# Minibinder design review: H/ACA RNA-protein complex protein Gar1

The target is Gar1 from unclassified Theionarchaea, possibly a single domain of the protein.

Target sequence: MREIGEVVSQFNRFLICRSDRKANNYLGETVYSADGKVVGKVVDVFGPVKAPYLKILKKNGEDVKALYLKQKPRGTHHHPNKRYIKVA

Starting binder: GYRITVLVDGRPEAIVFMKPSDSRAVVYVRLKNGIELNVYVFKTRDGDRLEVIVIAEKPDGSLVTAEKDVPASQREIEVDVNLNQ

Here is the predicted structure of the unmutated complex.
């Protein structure tokens, strides 16, 4: 498993996690505790570009300090889709 | 629209305005004492509540947060960040 961030806050059913510059790649991913238990799902990415925050919808109500992804097979590549910028 | 006042240790340090038609707002403020505030305002999926997250970063890199969840009918919101929590 790979650490993707440190929990900095929680409120309601959410955790806020300070992540790394690849945080946009984590959107939609299931996140785990250090012992491999499911914690929840990444539902939003926000904040500074170099170290964005993750908003995690908790599946379980445990207190955790850090969040992990299960490592993917070597050679897996994610291409985030280009998003349209809405014209105001 | 919404007026969100962010206080740090009881002192007003930022005001965020958000239109009722917006679903989120983001404001960054660097205070004179080196505190960096990131203020995030989210309207919930149903549009019935407003979630406010304030993340204060101290000069040593440590983070202090404050949060509020209020009805979307509430147009004046105060969130106070206590740096000594």
């Amino acid at each position: 498993m790979r650490e993707i961030g440190e929990v900095v806050s929680q409120f309601n059913r959410f955790l806020i996690c300070r992540s790394d510059r690849k945080a946009n790649n984590y959107l939609g991913e299931t996140v785990y505790s250090a012992d491999g238990k499911v914690v929840g799902k990444v539902v939003d990415v926000f904040g500074p570009v170099k170290a964005p925050y993750l908003k995690i919808l908790k599946k379980n109500g445990e207190d955790v300090k850090a969040l992990y992804l299960k490592q993917k097979p070597r050679g897996t590549h994610h291409h985030p889709n280009k998003r349209y910028i809405k014209v105001a | 629209g919404y007026r969100i006042t962010v206080l740090v240790d009881g002192r007003p340090e930022a005001i965020v305005f958000m239109k009722p038609s917006d679903s989120r707002a983001v404001v960054y403020v660097r205070l004179k004492n080196g505190i960096e505030l990131n203020v995030y305002v989210f309207k919930t999926r149903d549009g019935d509540r407003l979630e406010v997250i304030v993340i204060a970063e101290k000069p040593d890199g440590s983070l202090v947060t404050a949060e509020k969840d209020v009805p979307a009918s509430q147009r004046e919101i105060e969130v106070d960040v206590n740096l000594n929590q």

All structures and binding outcomes here are computational predictions, and none comes from an assay.

## Mutant 1

The binder receives Phe42→Met, Glu57→Phe, Leu63→Thr and Glu67→Arg, spanning strands 4 to 6. The starting design has no reliable placement on the target, so these residues have no known partners.

Introducing the set is predicted to lower binding. The mutant also lacks a reliable placement, leaving no contacts to explain the decline.

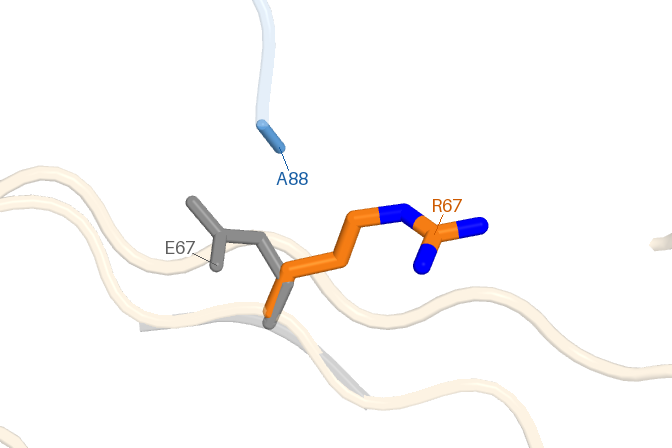
Binder Glu67→Arg near target Ala88, with the old side chain gray, the new one orange and the target blue. In every panel, a dashed line is a polar contact in that particular model; the text goes by what most predictions agree on, which may be fewer bonds.

## Mutant 2

Phe42→Tyr, Glu51→Asp, Ile55→Leu and Asp69→Gly alter the same strands of the starting design, again without known partners.

The predicted outcome is a decline in binding. Docking remains uncertain, and no single mutation can be blamed.

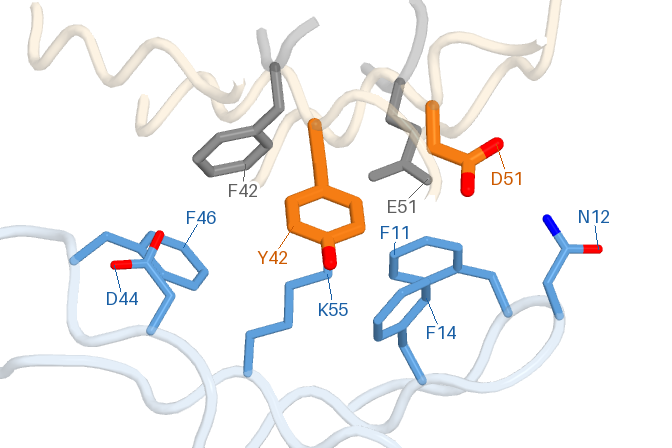
Binder Phe42→Tyr and Glu51→Asp with target Phe11, Asn12, Phe14, Asp44, Phe46 and Lys55.

## Mutant 3

Lys43→Leu and Thr44→Gln replace neighbors in strand 4, neither with an assignable contact.

Against the starting design, predicted binding is far stronger, and this mutant becomes the working design. The binder now docks convincingly, with Gln44 against target Phe14, while Leu43 makes no lasting contact. Glutamine may offer useful reach, and losing a lysine may suit this basic target, but the effects are not separated.

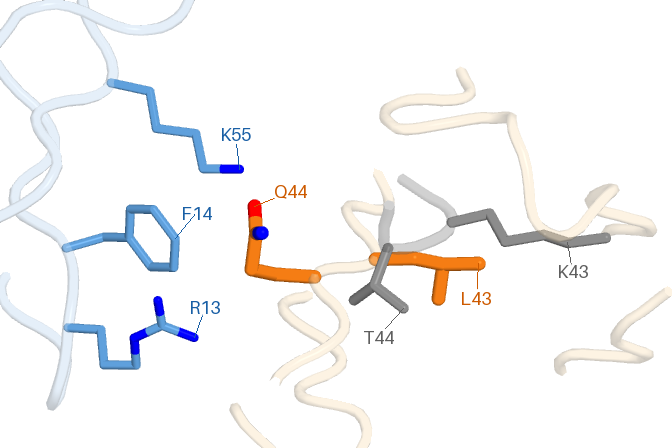
Binder Thr44→Gln and Lys43→Leu with target Arg13, Phe14 and Lys55.

## Mutant 4

Arg45→Ala shortens a strand 4 residue that only grazes target Arg13.

This mutation sharply lowers predicted affinity, and the docking becomes unreliable. So faint a contact does not explain the loss; Arg45 may instead support the binder's own sheet.

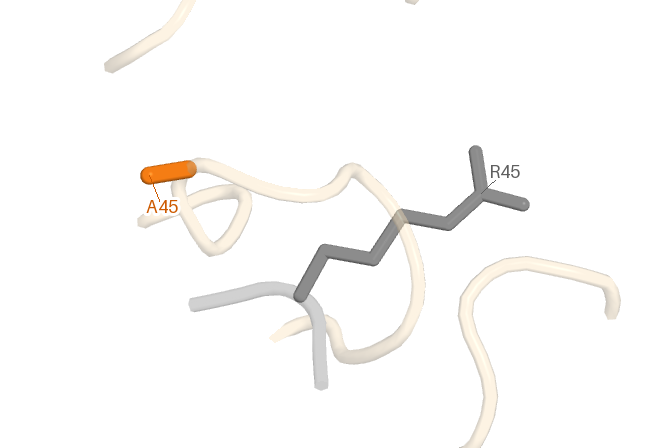
Binder Arg45→Ala, with no target residue close enough to draw.

## Mutant 5

Phe42→Tyr and Ile55→Trp enlarge two hydrophobic residues. Binder Phe42 lies against target Phe46 and Lys55, and binder Ile55, in strand 5, against target Phe11 and Ile16.

The pair appears highly unfavorable to binding in the model. No dependable complex forms, perhaps because the added bulk crowds the target's hydrophobic surface.

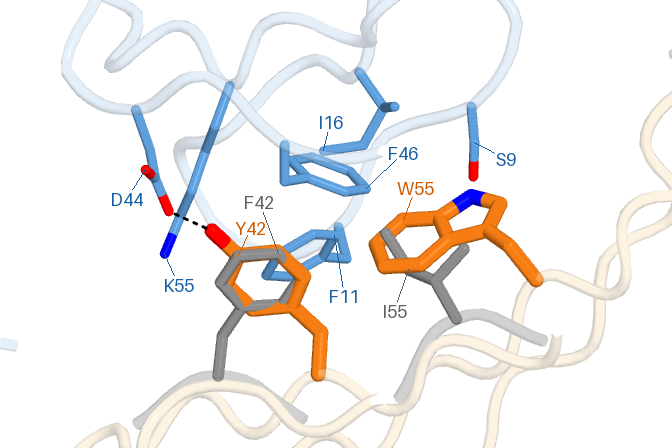
Binder Ile55→Trp and Phe42→Tyr with target Ser9, Phe11, Ile16, Asp44, Phe46 and Lys55.

## Mutant 6

Phe42→Ala removes the ring that meets target Phe46 and Lys55, while Thr65→Ser trims a strand 6 residue touching target Phe11.

Together they greatly weaken predicted affinity, leaving the binder's position uncertain. The lost packing may matter in this particular background, though neither mutation is tested alone here.

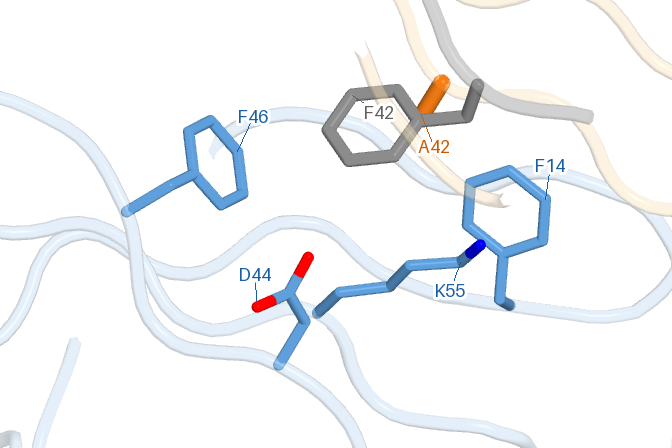
Binder Phe42→Ala with target Phe14, Asp44, Phe46 and Lys55.

## Mutant 7

This mutant combines Leu31→Ser, Glu51→Ile, Leu63→Glu and Thr65→Asp. Leu31, in strand 3, has no persistent target partner; the others touch target Phe14, Tyr53 and Phe11, respectively.

Introducing all four is expected to lower binding greatly. The model no longer settles on a complex. Placing carboxylates beside aromatic rings could be costly, as could losing the charge at 51.

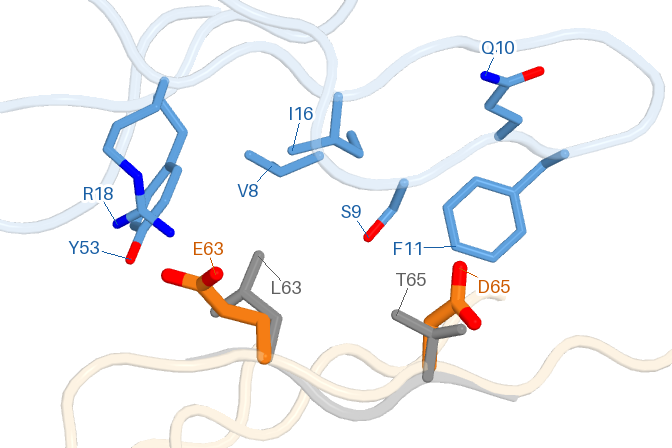
Binder Leu63→Glu and Thr65→Asp amid target Val8, Ser9, Gln10, Phe11, Ile16, Arg18 and Tyr53.

## Mutant 8

Leu63→Pro changes the strand 6 residue resting against target Tyr53.

The computed result is a steep decline in binding, with no trustworthy docking. Proline is shorter and restricts the backbone, which the surrounding residues of this design may not accommodate.

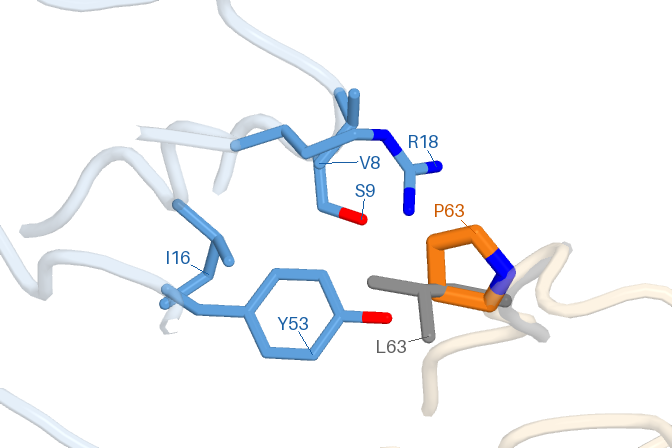
Binder Leu63→Pro with target Val8, Ser9, Ile16, Arg18 and Tyr53.

## Mutant 9

Arg24→Leu replaces a strand 3 residue that forms a salt bridge with target Asp44 and lies against target Phe46.

Relative to the working design, predicted binding is far weaker. Leucine only brushes those residues. This isolated mutation suggests that the site needs arginine's charge and reach, which a shorter hydrocarbon cannot supply.

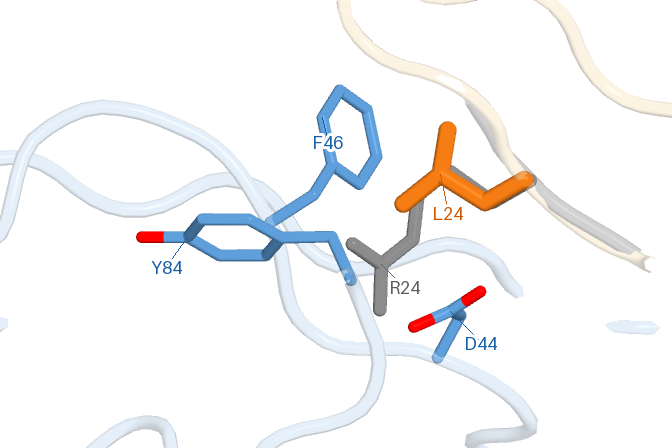
Binder Arg24→Leu with target Asp44, Phe46 and Tyr84.

## Mutant 10

Asp46→Glu lengthens a strand 4 residue that rests on target Arg13 and forms a salt bridge with it. Glu51→Lys reverses a strand 5 charge beside target Phe14.

The pair lowers modelled affinity sharply, and no clear binding arrangement survives. Repulsion between the lysine and target Arg13 is a plausible cause.

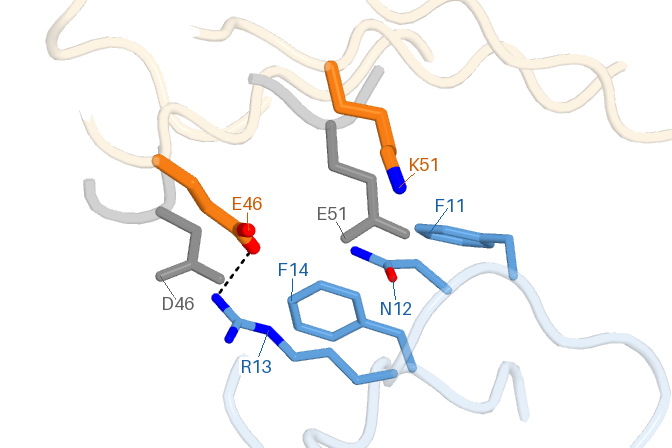
Binder Glu51→Lys and Asp46→Glu with target Phe11, Asn12, Arg13 and Phe14.

## Mutant 11

Asp46→Glu, at the partner of target Arg13, now comes with Glu67→Thr, at a strand 6 residue touching target Phe11.

The combination is predicted to be unfavorable to binding. Glu46 keeps the salt bridge but loses the close packing, Thr67 still meets target Phe11, and binder Ile53 loses target Phe14. The milder decline suggests that Lys51 accounts for much of mutant 10's loss.

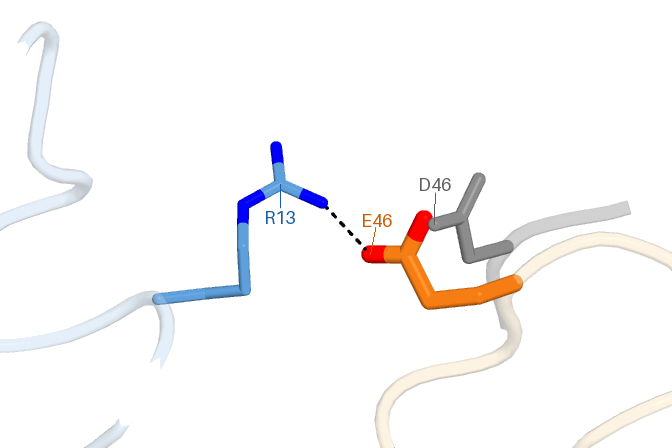
Binder Asp46→Glu with target Arg13.

## Mutant 12

The mutations are Arg3→Lys, Ile53→Ala, Leu63→Pro and Thr65→Ser. Arg3, in strand 1, has no regular target contact. Ile53, in strand 5, meets target Phe11 and Phe14, Leu63 meets target Tyr53, and Thr65 meets target Phe11.

The set improves predicted affinity and becomes the working design. Ala53 and Ser65 keep their positions' partners, Pro63 moves to target Val8, and Lys3 stays uninvolved. Binder Tyr40 trades target Gly47 for Tyr53, and binder Phe42 trades target Lys55 for Phe14 and Ile16.

Smaller side chains may let the sheet settle differently. Proline's contrast with mutant 8 points to dependence on context, but no mutation earns individual credit.

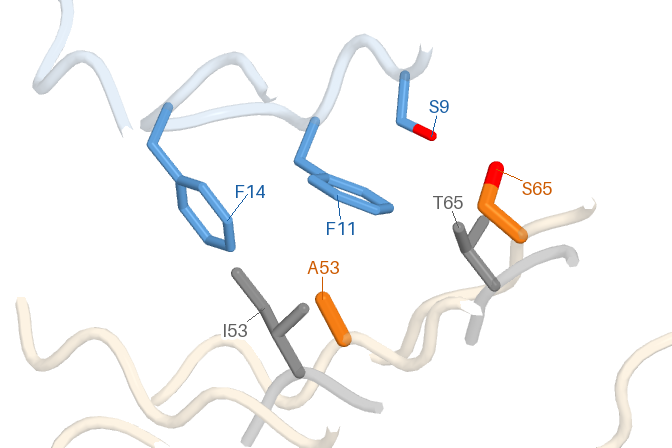
Binder Ile53→Ala and Thr65→Ser with target Ser9, Phe11 and Phe14.

## Mutant 13

Leu43→Lys and Glu51→Lys add positive charge. Leu43 just skims target Lys55. Glu51 nestles against target Asn12 and Arg13, hydrogen bonds to their backbone and forms a salt bridge with that arginine.

Introducing both is predicted to cut binding severely, and the docking becomes indeterminate. Lysine cannot accept those hydrogen bonds, and either new charge could repel a basic target residue.

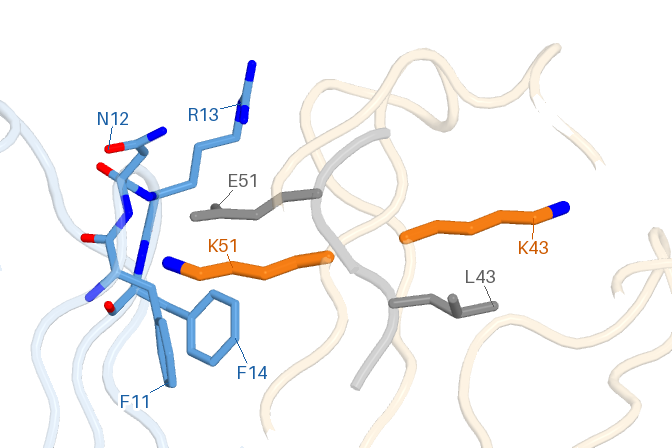
Binder Glu51→Lys and Leu43→Lys with target Phe11, Asn12, Arg13 and Phe14.

## Mutant 14

Phe42→Ala is made alone, removing a ring that now contacts target Phe14, Ile16 and Phe46.

The predicted outcome is an improvement, and the mutation is carried into the working design. Ala42 touches only target Phe14, but binder Ser23 gains hydrogen bonds with target Asp44 and Lys55, and binder Arg24 gains packing against target Asp44. Binder Asp46 and Glu51 lose their salt bridges to target Arg13, and binder Ile55 leaves target Ser9.

Removing the ring probably lets the region around Ser23 approach more closely. Ala42 and Ser65 also appear together in mutant 6, so their value seems to depend on the changes at 3, 53 or 63.

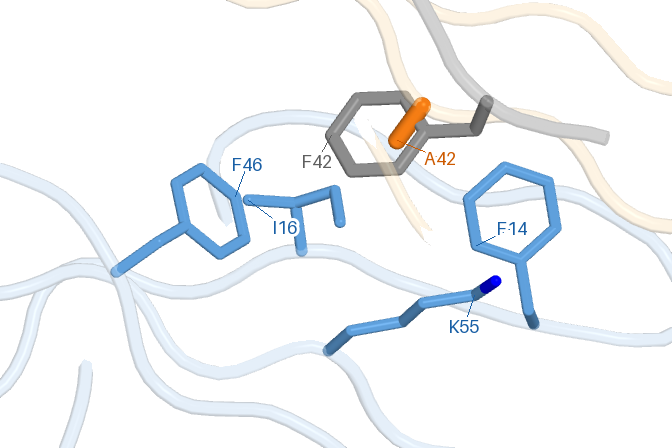
Binder Phe42→Ala with target Phe14, Ile16, Phe46 and Lys55.

## Mutant 15

Ala53→Glu puts a charge at the position facing target Phe11 and Phe14.

Compared with the working design, modelled binding is far weaker, and the placement is no longer credible. Burying a larger, charged side chain against these rings is the likely cost.

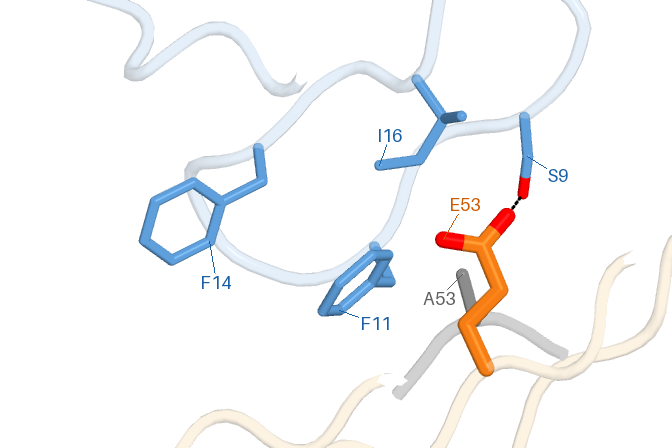
Binder Ala53→Glu with target Ser9, Phe11, Phe14 and Ile16.

## Mutant 16

Ala53→Val adds nonpolar bulk against the same target rings, Phe11 and Phe14.

The mutation lowers predicted affinity. Valine keeps both partners and also reaches target Ser9, so lost contacts do not explain the decline. Its branching may hold the surfaces apart, while being easier to tolerate than glutamate's charge.

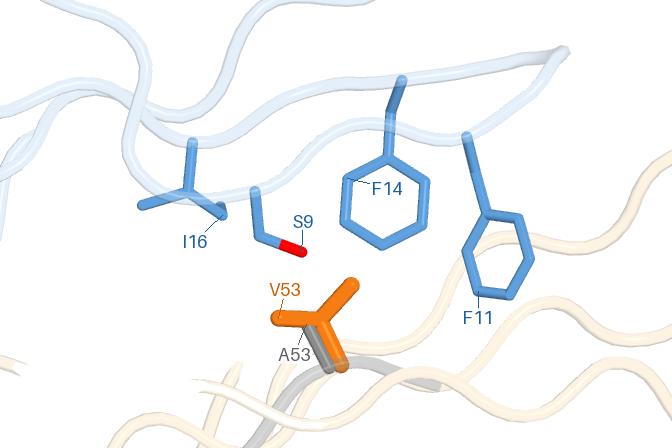
Binder Ala53→Val with target Ser9, Phe11, Phe14 and Ile16.

## Final design and what Gar1 favors

Mutant 14 is the best overall, with a confidently modelled interface and far stronger predicted binding than the start. It carries Arg3→Lys, Phe42→Ala, Lys43→Leu, Thr44→Gln, Ile53→Ala, Leu63→Pro and Thr65→Ser.

Final binder: GYKITVLVDGRPEAIVFMKPSDSRAVVYVRLKNGIELNVYVALQRDGDRLEVAVIAEKPDGSPVSAEKDVPASQREIEVDVNLNQ

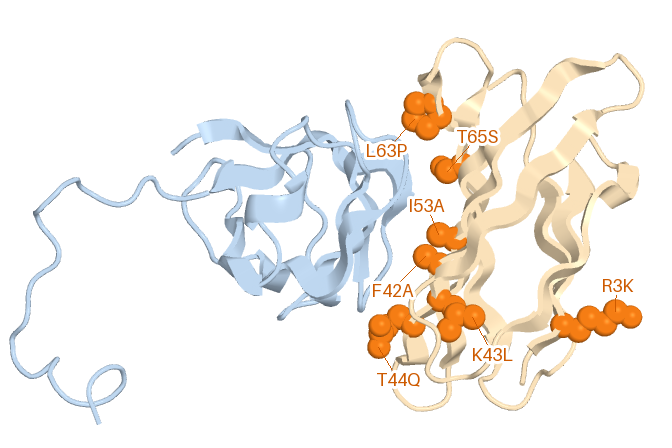
The final complex, with the target pale blue, the binder pale orange and side chains that differ from the start as orange spheres.

The predictions favor a binder sheet that fits closely over the target's hydrophobic strands. Alanines at binder 42 and 53 suit target Phe14, with Ala53 also meeting target Phe11. Binder Ile55 and Pro63 cover target Val8 and Tyr53, Tyr40 meets target Phe46, and Gln44 lies along target Phe14 while hydrogen bonding to target Lys55.

Around this core, they favor complementary polar groups. Binder Arg24 pairs with target Asp44, aided by Ser23, and binder Asp46 and Glu51 hydrogen bond to the target's Asn12–Arg13 loop. Binder Glu57 pairs with target Arg18, while Ser65 and Glu67 hydrogen bond to target Val8 and Ser9, though these roles are not tested singly.

The predictions argue against added bulk or charge at binder 53 and against losing Arg24 or Arg45. Less directly, they disfavor lysine at 43 or 51 and tryptophan at 55. They support Ala42, Pro63 and Ser65 only alongside the other retained mutations, so these should not be assumed to transfer to another background.